Biochemist: The target is an Lrp/AsnC family leucine-responsive transcriptional regulator from Thermomonospora, possibly just one domain. Where does our nanobody sit?

Structural biologist: Across a helix, a strand and nearby loops. All structures and outcomes here are computed, not measured.

Biochemist: The target sequence is: MRAQIAVVDPAAAGRPLTMIVTVEIDRRGPQDPAALDRWLAAEPAVQQAWQVAGDADYTLVATARDAAGYRAFLRRLVAENPAVVRCRSGMVLETVKRGLAVPVEDD

The starting nanobody, numbered sequentially rather than by an antibody scheme, is: QVQLQESGGGLVQPGGSLRLSCAASGSGFRVNYMGWYRQAPGKQREPVAISFSDGSTRYAEPVKGRFTISRDNAQNKVYLQMNSLKPEDTAVYYCWLFSEGTRRASWGQGTQVTVSS

Predicted complex (target, then binder):
């Protein structure tokens, strides 16, 4: 077991807006690739972040109080991380399933 | 696609001034963030000054009070007035634009600023 954590409803914590964000970066540029990783790890609005294969380089789950809070997050992301070339946002309309459980195989 | 062309760099003595200019062509200018970033040798590219689409601005701490960003939306230009220049301001300065519509960043080719006796 790596950790014990409370799974909190984001709306009950005052952050009802959840956004799925995809980020494309310039992998050919001079930027330290770890700089964005450190930024994402330290950013409170970012609940989850992954480097992914495919059309984007990162997928994030971000939470905010409202649209203005989310827009402020986007401004920080793009302004402070020059490696970012493009980002796209999808607003979560309804949560179908959310959790951290991983099935454990029985022998 | 947005194309950006910088001008106004050069060699200047400490305490001097320069005005950088960046001309944008392509997409509309009004719904964009525009700004300036710089990269000194051996360092990461860092923000210097940004003008957001709502007219608000943000400056890096080392340049506050010395640098001023401004826009001319009619000519699709952004400017950086750099006063009281210091040797640590020596870098390649890049014009940057982020389109709110396409959610894409665009960069200029860079202009060298050298502050030296």
């Amino acid at each position: 077991m790596r950790a014990q954590i409370a799974v909190v409803d984001p709306a009950a914590a005052g952050r009802p807006l959840t956004m799925i964000v995809t980020v494309e970066i310039d992998r050919r540029g001079p930027q330290d690739p770890a700089a964005l990783d450190r930024w994402l790890a330290a950013e409170p609005a970012v609940q989850q972040a992954w480097q992914v294969a495919g059309d984007a380089d990162y997928t994030l789950v971000a939470t905010a109080r409202d649209a203005a809070g989310y827009r402020a997050f986007l401004r920080r992301l793009v302004a402070e991380n020059p490696a970012v070339v493009r980002c796209r946002s999808g607003m979560v309309l309804e949560t179908v399933k959310r959790g951290l459980a991983v099935p454990v195989e029985d022998d | 696609q947005v194309q950006l062309q910088e001008s106004g760099g050069g060699l200047v003595q400490p305490g001097g001034s320069l005005r950088l200019s960046c001309a944008a062509s392509g997409s509309g200018f009004r719904v964009n963030y525009m700004g300036w970033y710089r990269q000194a040798p051996g360092k990461q590219r860092e923000p210097v000054a940004i003008s957001f689409s709502d007219g608000s601005t943000r400056y890096a701490e080392p340049v506050k009070g010395r640098f001023t960003i401004s826009r001319d939306n009619a000519q699709n230009k952004v400017y950086l007035q750099m006063n009281s220049l210091k040797p640590e301001d020596t870098a390649v300065y890049y014009c940057w634009l982020f389109s709110e519509g396409t959610r894409r960043a665009s960069w200029g080719q860079g202009t060298q600023v050298t502050v030296s006796s």

The first design carries N32S and Y33W in CDR1. Asn32 has no steady contact, while Tyr33 rests on target Arg75 and Val78. Is it a predicted improvement?

Structural biologist: Yes, and it becomes the parent, our best so far. Ser32 makes no steady contact either, but Trp33 also reaches target Leu74. The larger ring probably covers the helix better, though the mutations aren't separated.

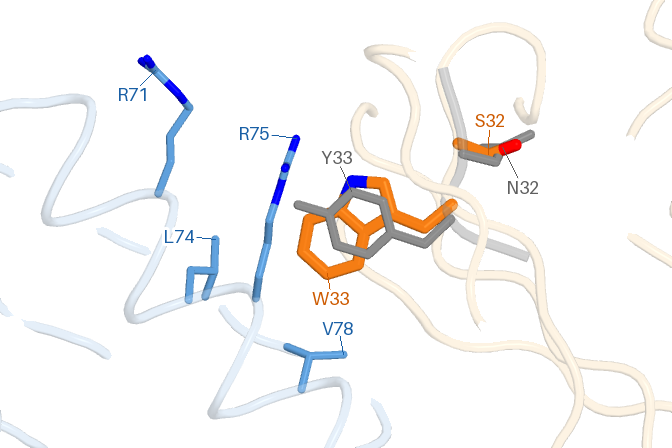
Y33W and N32S, old side chains gray and new ones orange, with target Arg71, Leu74, Arg75 and Val78 in blue. Here and below, any dashes link polar atoms that lie close in one sampled model; the discussion ignores those that don't recur across predictions.

Biochemist: W33E replaces that ring, and F52Y alters a CDR2 residue lying against target Arg75. Where does this design stand?

Structural biologist: Far behind the parent in the predictions. Glu33 forms a salt bridge with target Arg75 but loses Leu74 and Val78; Tyr52 adds target Ala79. Charge pairing may be poor compensation for nonpolar packing.

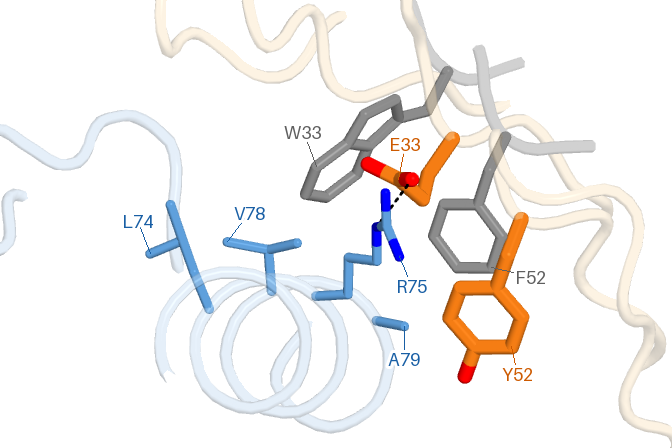
W33E and F52Y with target Leu74, Arg75, Val78 and Ala79.

Biochemist: In CDR3, Phe98 touches target Val78, and Arg103 packs and pairs backbones with target Cys87. Should I prioritize F98K with R103H?

Structural biologist: No, predicted binding falls sharply. The complex can't be placed reliably, so new contacts are unknown. Burying lysine's charge could be costly.

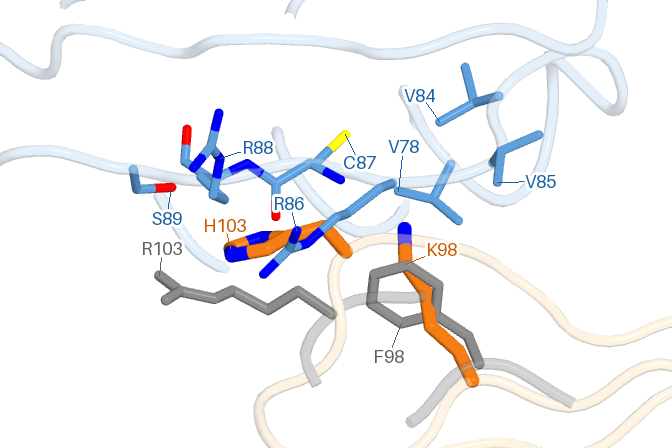
F98K and R103H laid onto the parent's pose, near target Val78 and Val84 through Ser89.

Biochemist: CDR2's Arg58 grazes target Arg76 and Glu80, and CDR3's Arg104 lies against target Arg86 despite their like charges. How do R58G and R104F affect binding?

Structural biologist: It becomes much less favorable in the model. Gly58 has no steady contact, Phe104 still meets target Arg86, and binder Thr102 loses its backbone hydrogen bond to that arginine. Either mutation might unsettle the fit.

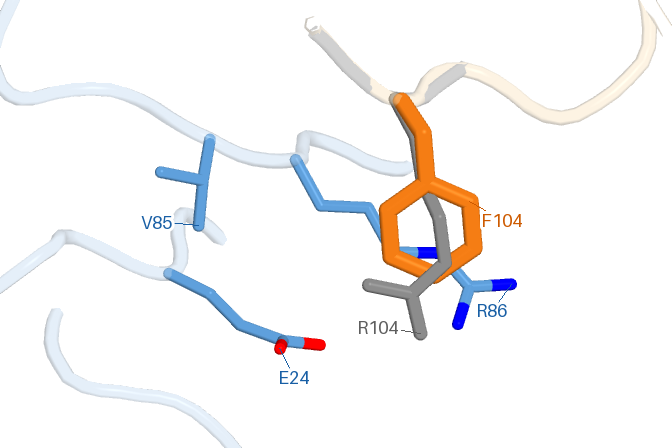
R104F with target Glu24, Val85 and Arg86.

Biochemist: R103G removes the side chain touching target Cys87. Does it outperform the parent?

Structural biologist: Yes, it is predicted to, and becomes the new parent. Gly103 keeps the backbone pairing, binder Phe98 now reaches Cys87, and binder Arg45 gains a backbone hydrogen bond to target Gln31. Shedding bulk may let the loop settle closer.

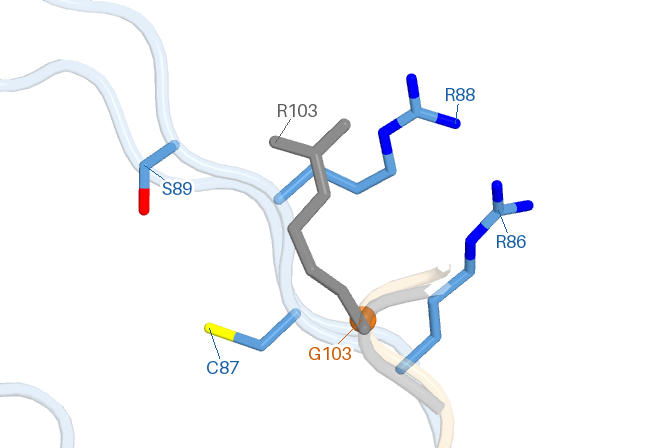
R103G with target Arg86, Cys87, Arg88 and Ser89.

Biochemist: Gly28 in CDR1 has no steady contact. Is G28D an improvement?

Structural biologist: No, the predictions are roughly equal, so the parent stays. Asp28 also stays clear of the target, which probably explains it.

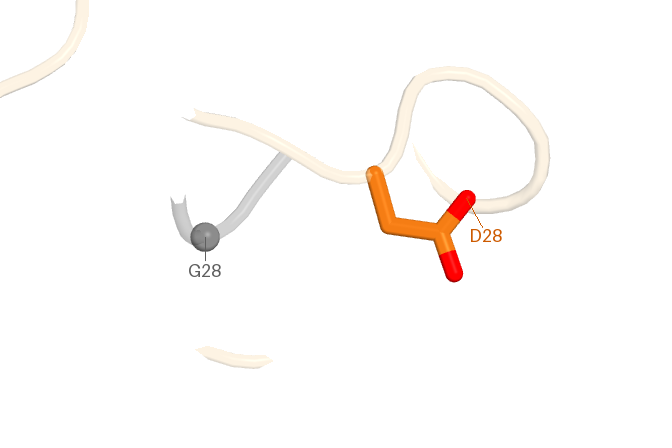
G28D, with the parent laid onto the new pose and no target residue close enough to draw.

Biochemist: Arg104 leans on target Arg86, while Ala105 packs and pairs backbones with target Val85. Where does R104T with A105L stand?

Structural biologist: Far behind in predicted binding, with no dependable pose. Leucine might crowd the backbone pairing, but threonine could also be responsible.

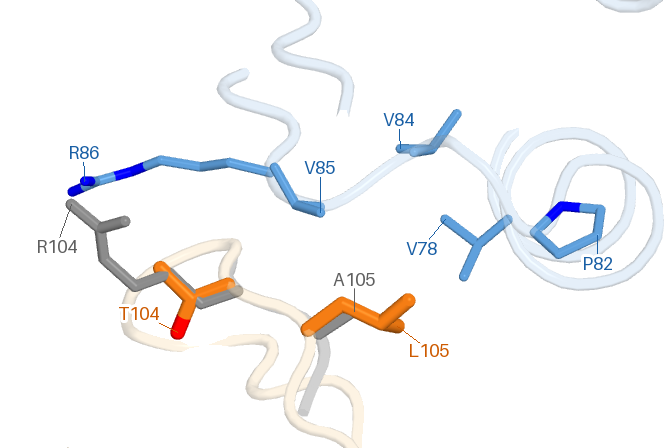
R104T and A105L with target Val78, Pro82, Val84, Val85 and Arg86.

Biochemist: Phe98 now spans target Val78 and Cys87, and Ala105 sits on target Val85. Should I prioritize F98L with A105S?

Structural biologist: No, expected binding drops steeply, and the placement is again uncertain. Losing the ring or adding a polar hydroxyl could weaken this nonpolar patch.

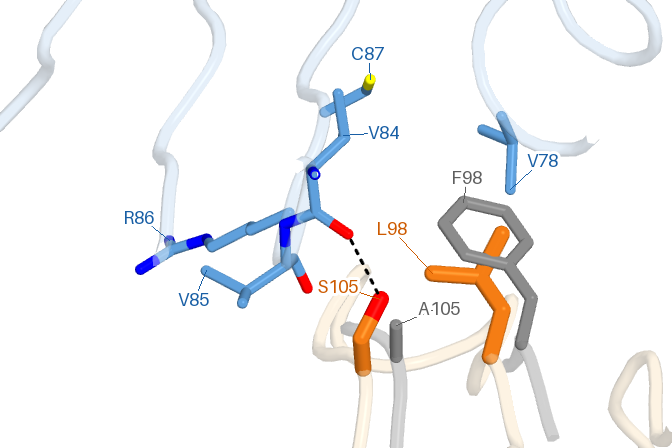
F98L and A105S with target Val78 and Val84 through Cys87.

Biochemist: Thr102, through its backbone, and Arg104 both engage target Arg86. What do T102R and R104Y do to binding?

Structural biologist: The model makes it less favorable. Tyr104 keeps the packing, but Arg102 has no steady contact. The lost hydrogen bond may matter.

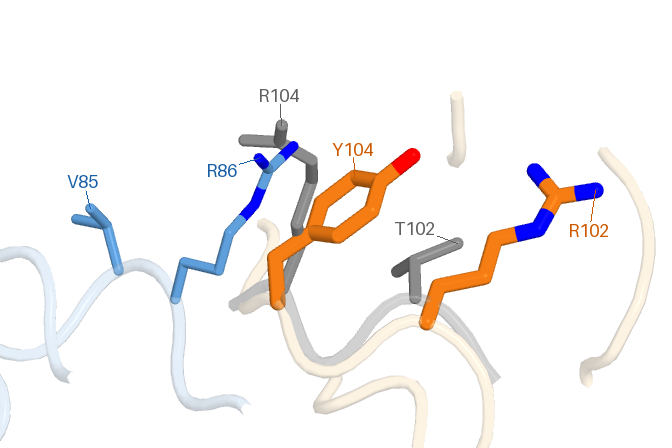
T102R and R104Y with target Val85 and Arg86.

Biochemist: Now R104Y comes with W33F, changing the contact with target Arg86 and the ring over target Leu74, Arg75 and Val78. Does this outperform the parent?

Structural biologist: No, it is predicted to underperform badly. Tyr104 hydrogen-bonds to target Arg86, but Phe33 misses Leu74, and framework Gln44 and Arg45 lose hydrogen bonds to target Asp32 and Gln31. Those losses plausibly outweigh the gain.

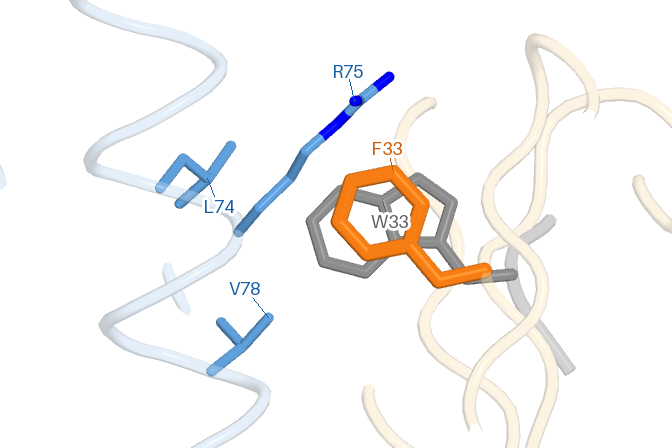
W33F with target Leu74, Arg75 and Val78.

Biochemist: Gly103 pairs with target Cys87, and Arg104 flanks target Arg86. Are G103M and R104W an improvement?

Structural biologist: No, a large predicted step backward. Met103 keeps the pairing and touches target Leu74 and Cys87; Trp104 covers target Val85 and Arg86. Yet binder Phe98 loses Cys87, so the added bulk may disturb the loop's seating.

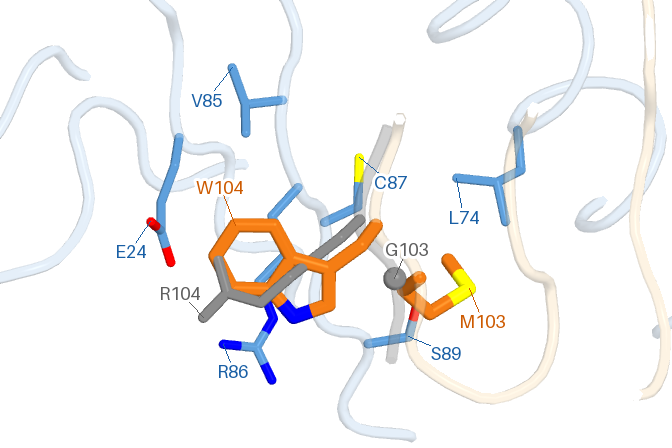
G103M and R104W with target Glu24, Leu74, Val85, Arg86, Cys87 and Ser89.

Biochemist: F98W enlarges the ring on target Val78 and Cys87. Where does it stand?

Structural biologist: Level with the parent in the predictions, so it isn't kept. Trp98 adds target Val84, Val85 and Arg86; the contacts don't explain why that brings no gain.

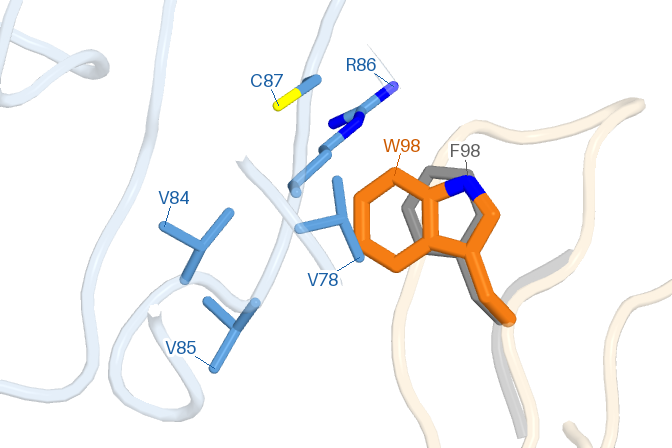
F98W with target Val78 and Val84 through Cys87.

Biochemist: Trp33 covers the target helix, and Phe98 links target Val78 to Cys87. Should I prioritize W33Y with F98M?

Structural biologist: No, predicted binding falls a long way, with no trustworthy pose. The starting design docks with Tyr33, so I suspect the loss of the ring at 98, without proof.

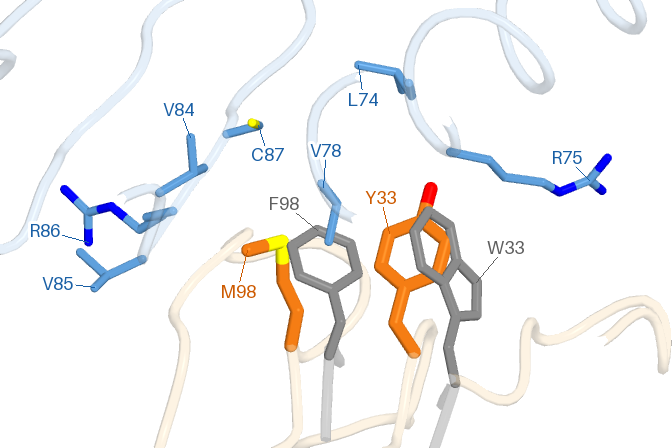
W33Y and F98M with target Leu74, Arg75, Val78 and Val84 through Cys87.

Biochemist: CDR2's Ile50 rests on target Ala79. How does I50Y affect binding?

Structural biologist: Computed binding becomes far less favorable. Tyr50 still touches Ala79, but binder Gln44 loses its hydrogen bond to target Asp32, and Phe98 leaves target Cys87. The larger residue may shift the whole nanobody.

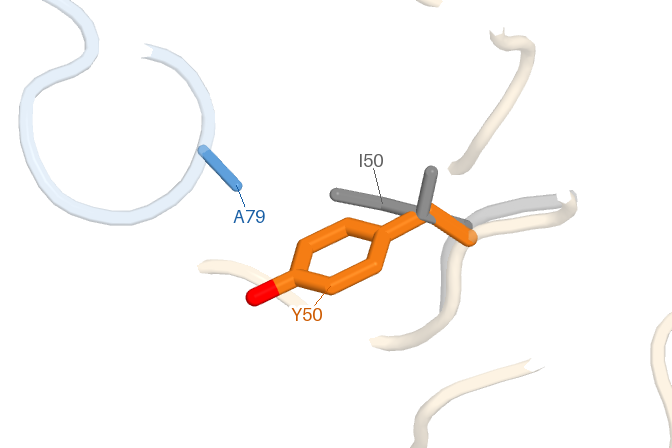
I50Y with target Ala79.

Biochemist: W33V alone replaces the ring on target Leu74, Arg75 and Val78. Does it outperform the parent?

Structural biologist: No, it is predicted to do far worse. Val33 keeps only Arg75. Contacts rearrange: binder Glu100 gains a salt bridge to Arg75, for instance, while Gln44 leaves the target loop. Being nonpolar seems insufficient here without size.

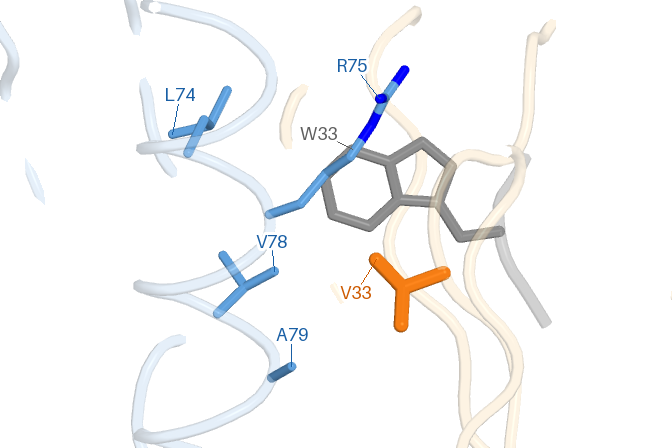
W33V with target Leu74, Arg75, Val78 and Ala79.

Biochemist: CDR2's Asp54 forms a salt bridge with target Arg75, and Thr102's backbone bonds to target Arg86. Are D54Q and T102Y an improvement?

Structural biologist: No, the model shows a large setback. Gln54 has no steady contact, Tyr102 only brushes target Arg86 and Cys87, and binder Phe98 loses Cys87. Either broken polar link could contribute.

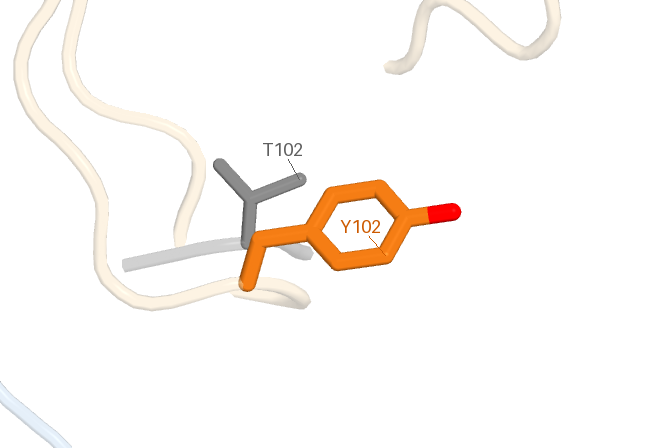
T102Y, with no target residue close enough to draw.

Biochemist: Which design is best overall?

Structural biologist: The one with N32S, Y33W and R103G, predicted to bind far better than the start, with a confidently modelled interface.

Its sequence is: QVQLQESGGGLVQPGGSLRLSCAASGSGFRVSWMGWYRQAPGKQREPVAISFSDGSTRYAEPVKGRFTISRDNAQNKVYLQMNSLKPEDTAVYYCWLFSEGTGRASWGQGTQVTVSS

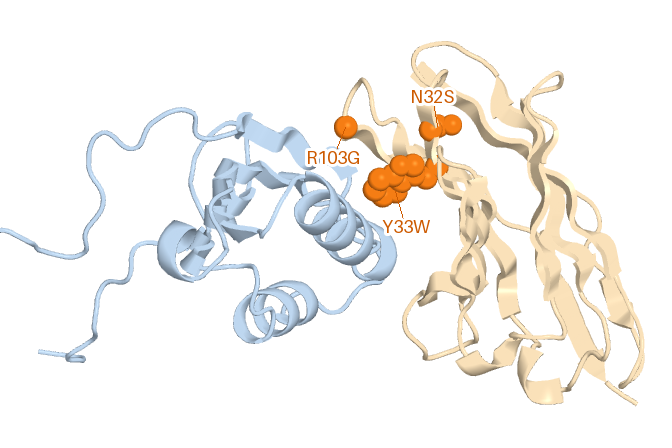
The final complex, target pale blue and binder pale orange, with side chains differing from the start as orange spheres.

Biochemist: So what does this target want?

Structural biologist: The predictions favor aromatic cover for its nonpolar surface: binder Trp33 over target Leu74, Arg75 and Val78, and phenylalanine or tryptophan at 98, between target Val78 and Cys87. Binder Ile50 suits target Ala79, and Asp54 complements target Arg75. Along the target strand, they favor backbone hydrogen bonds from Thr102, Gly103 and Ala105, with glycine preferred to arginine at 103. Framework Tyr37, Gln39, Gln44, Arg45 and Trp107 hold the target's loops.

They disfavor a small residue at 33 and tyrosine at 50. Designs lacking a ring at 98, or replacing Arg104 despite its like-charged neighbor, all fare worse in the models, though each carries a second mutation that may share the blame.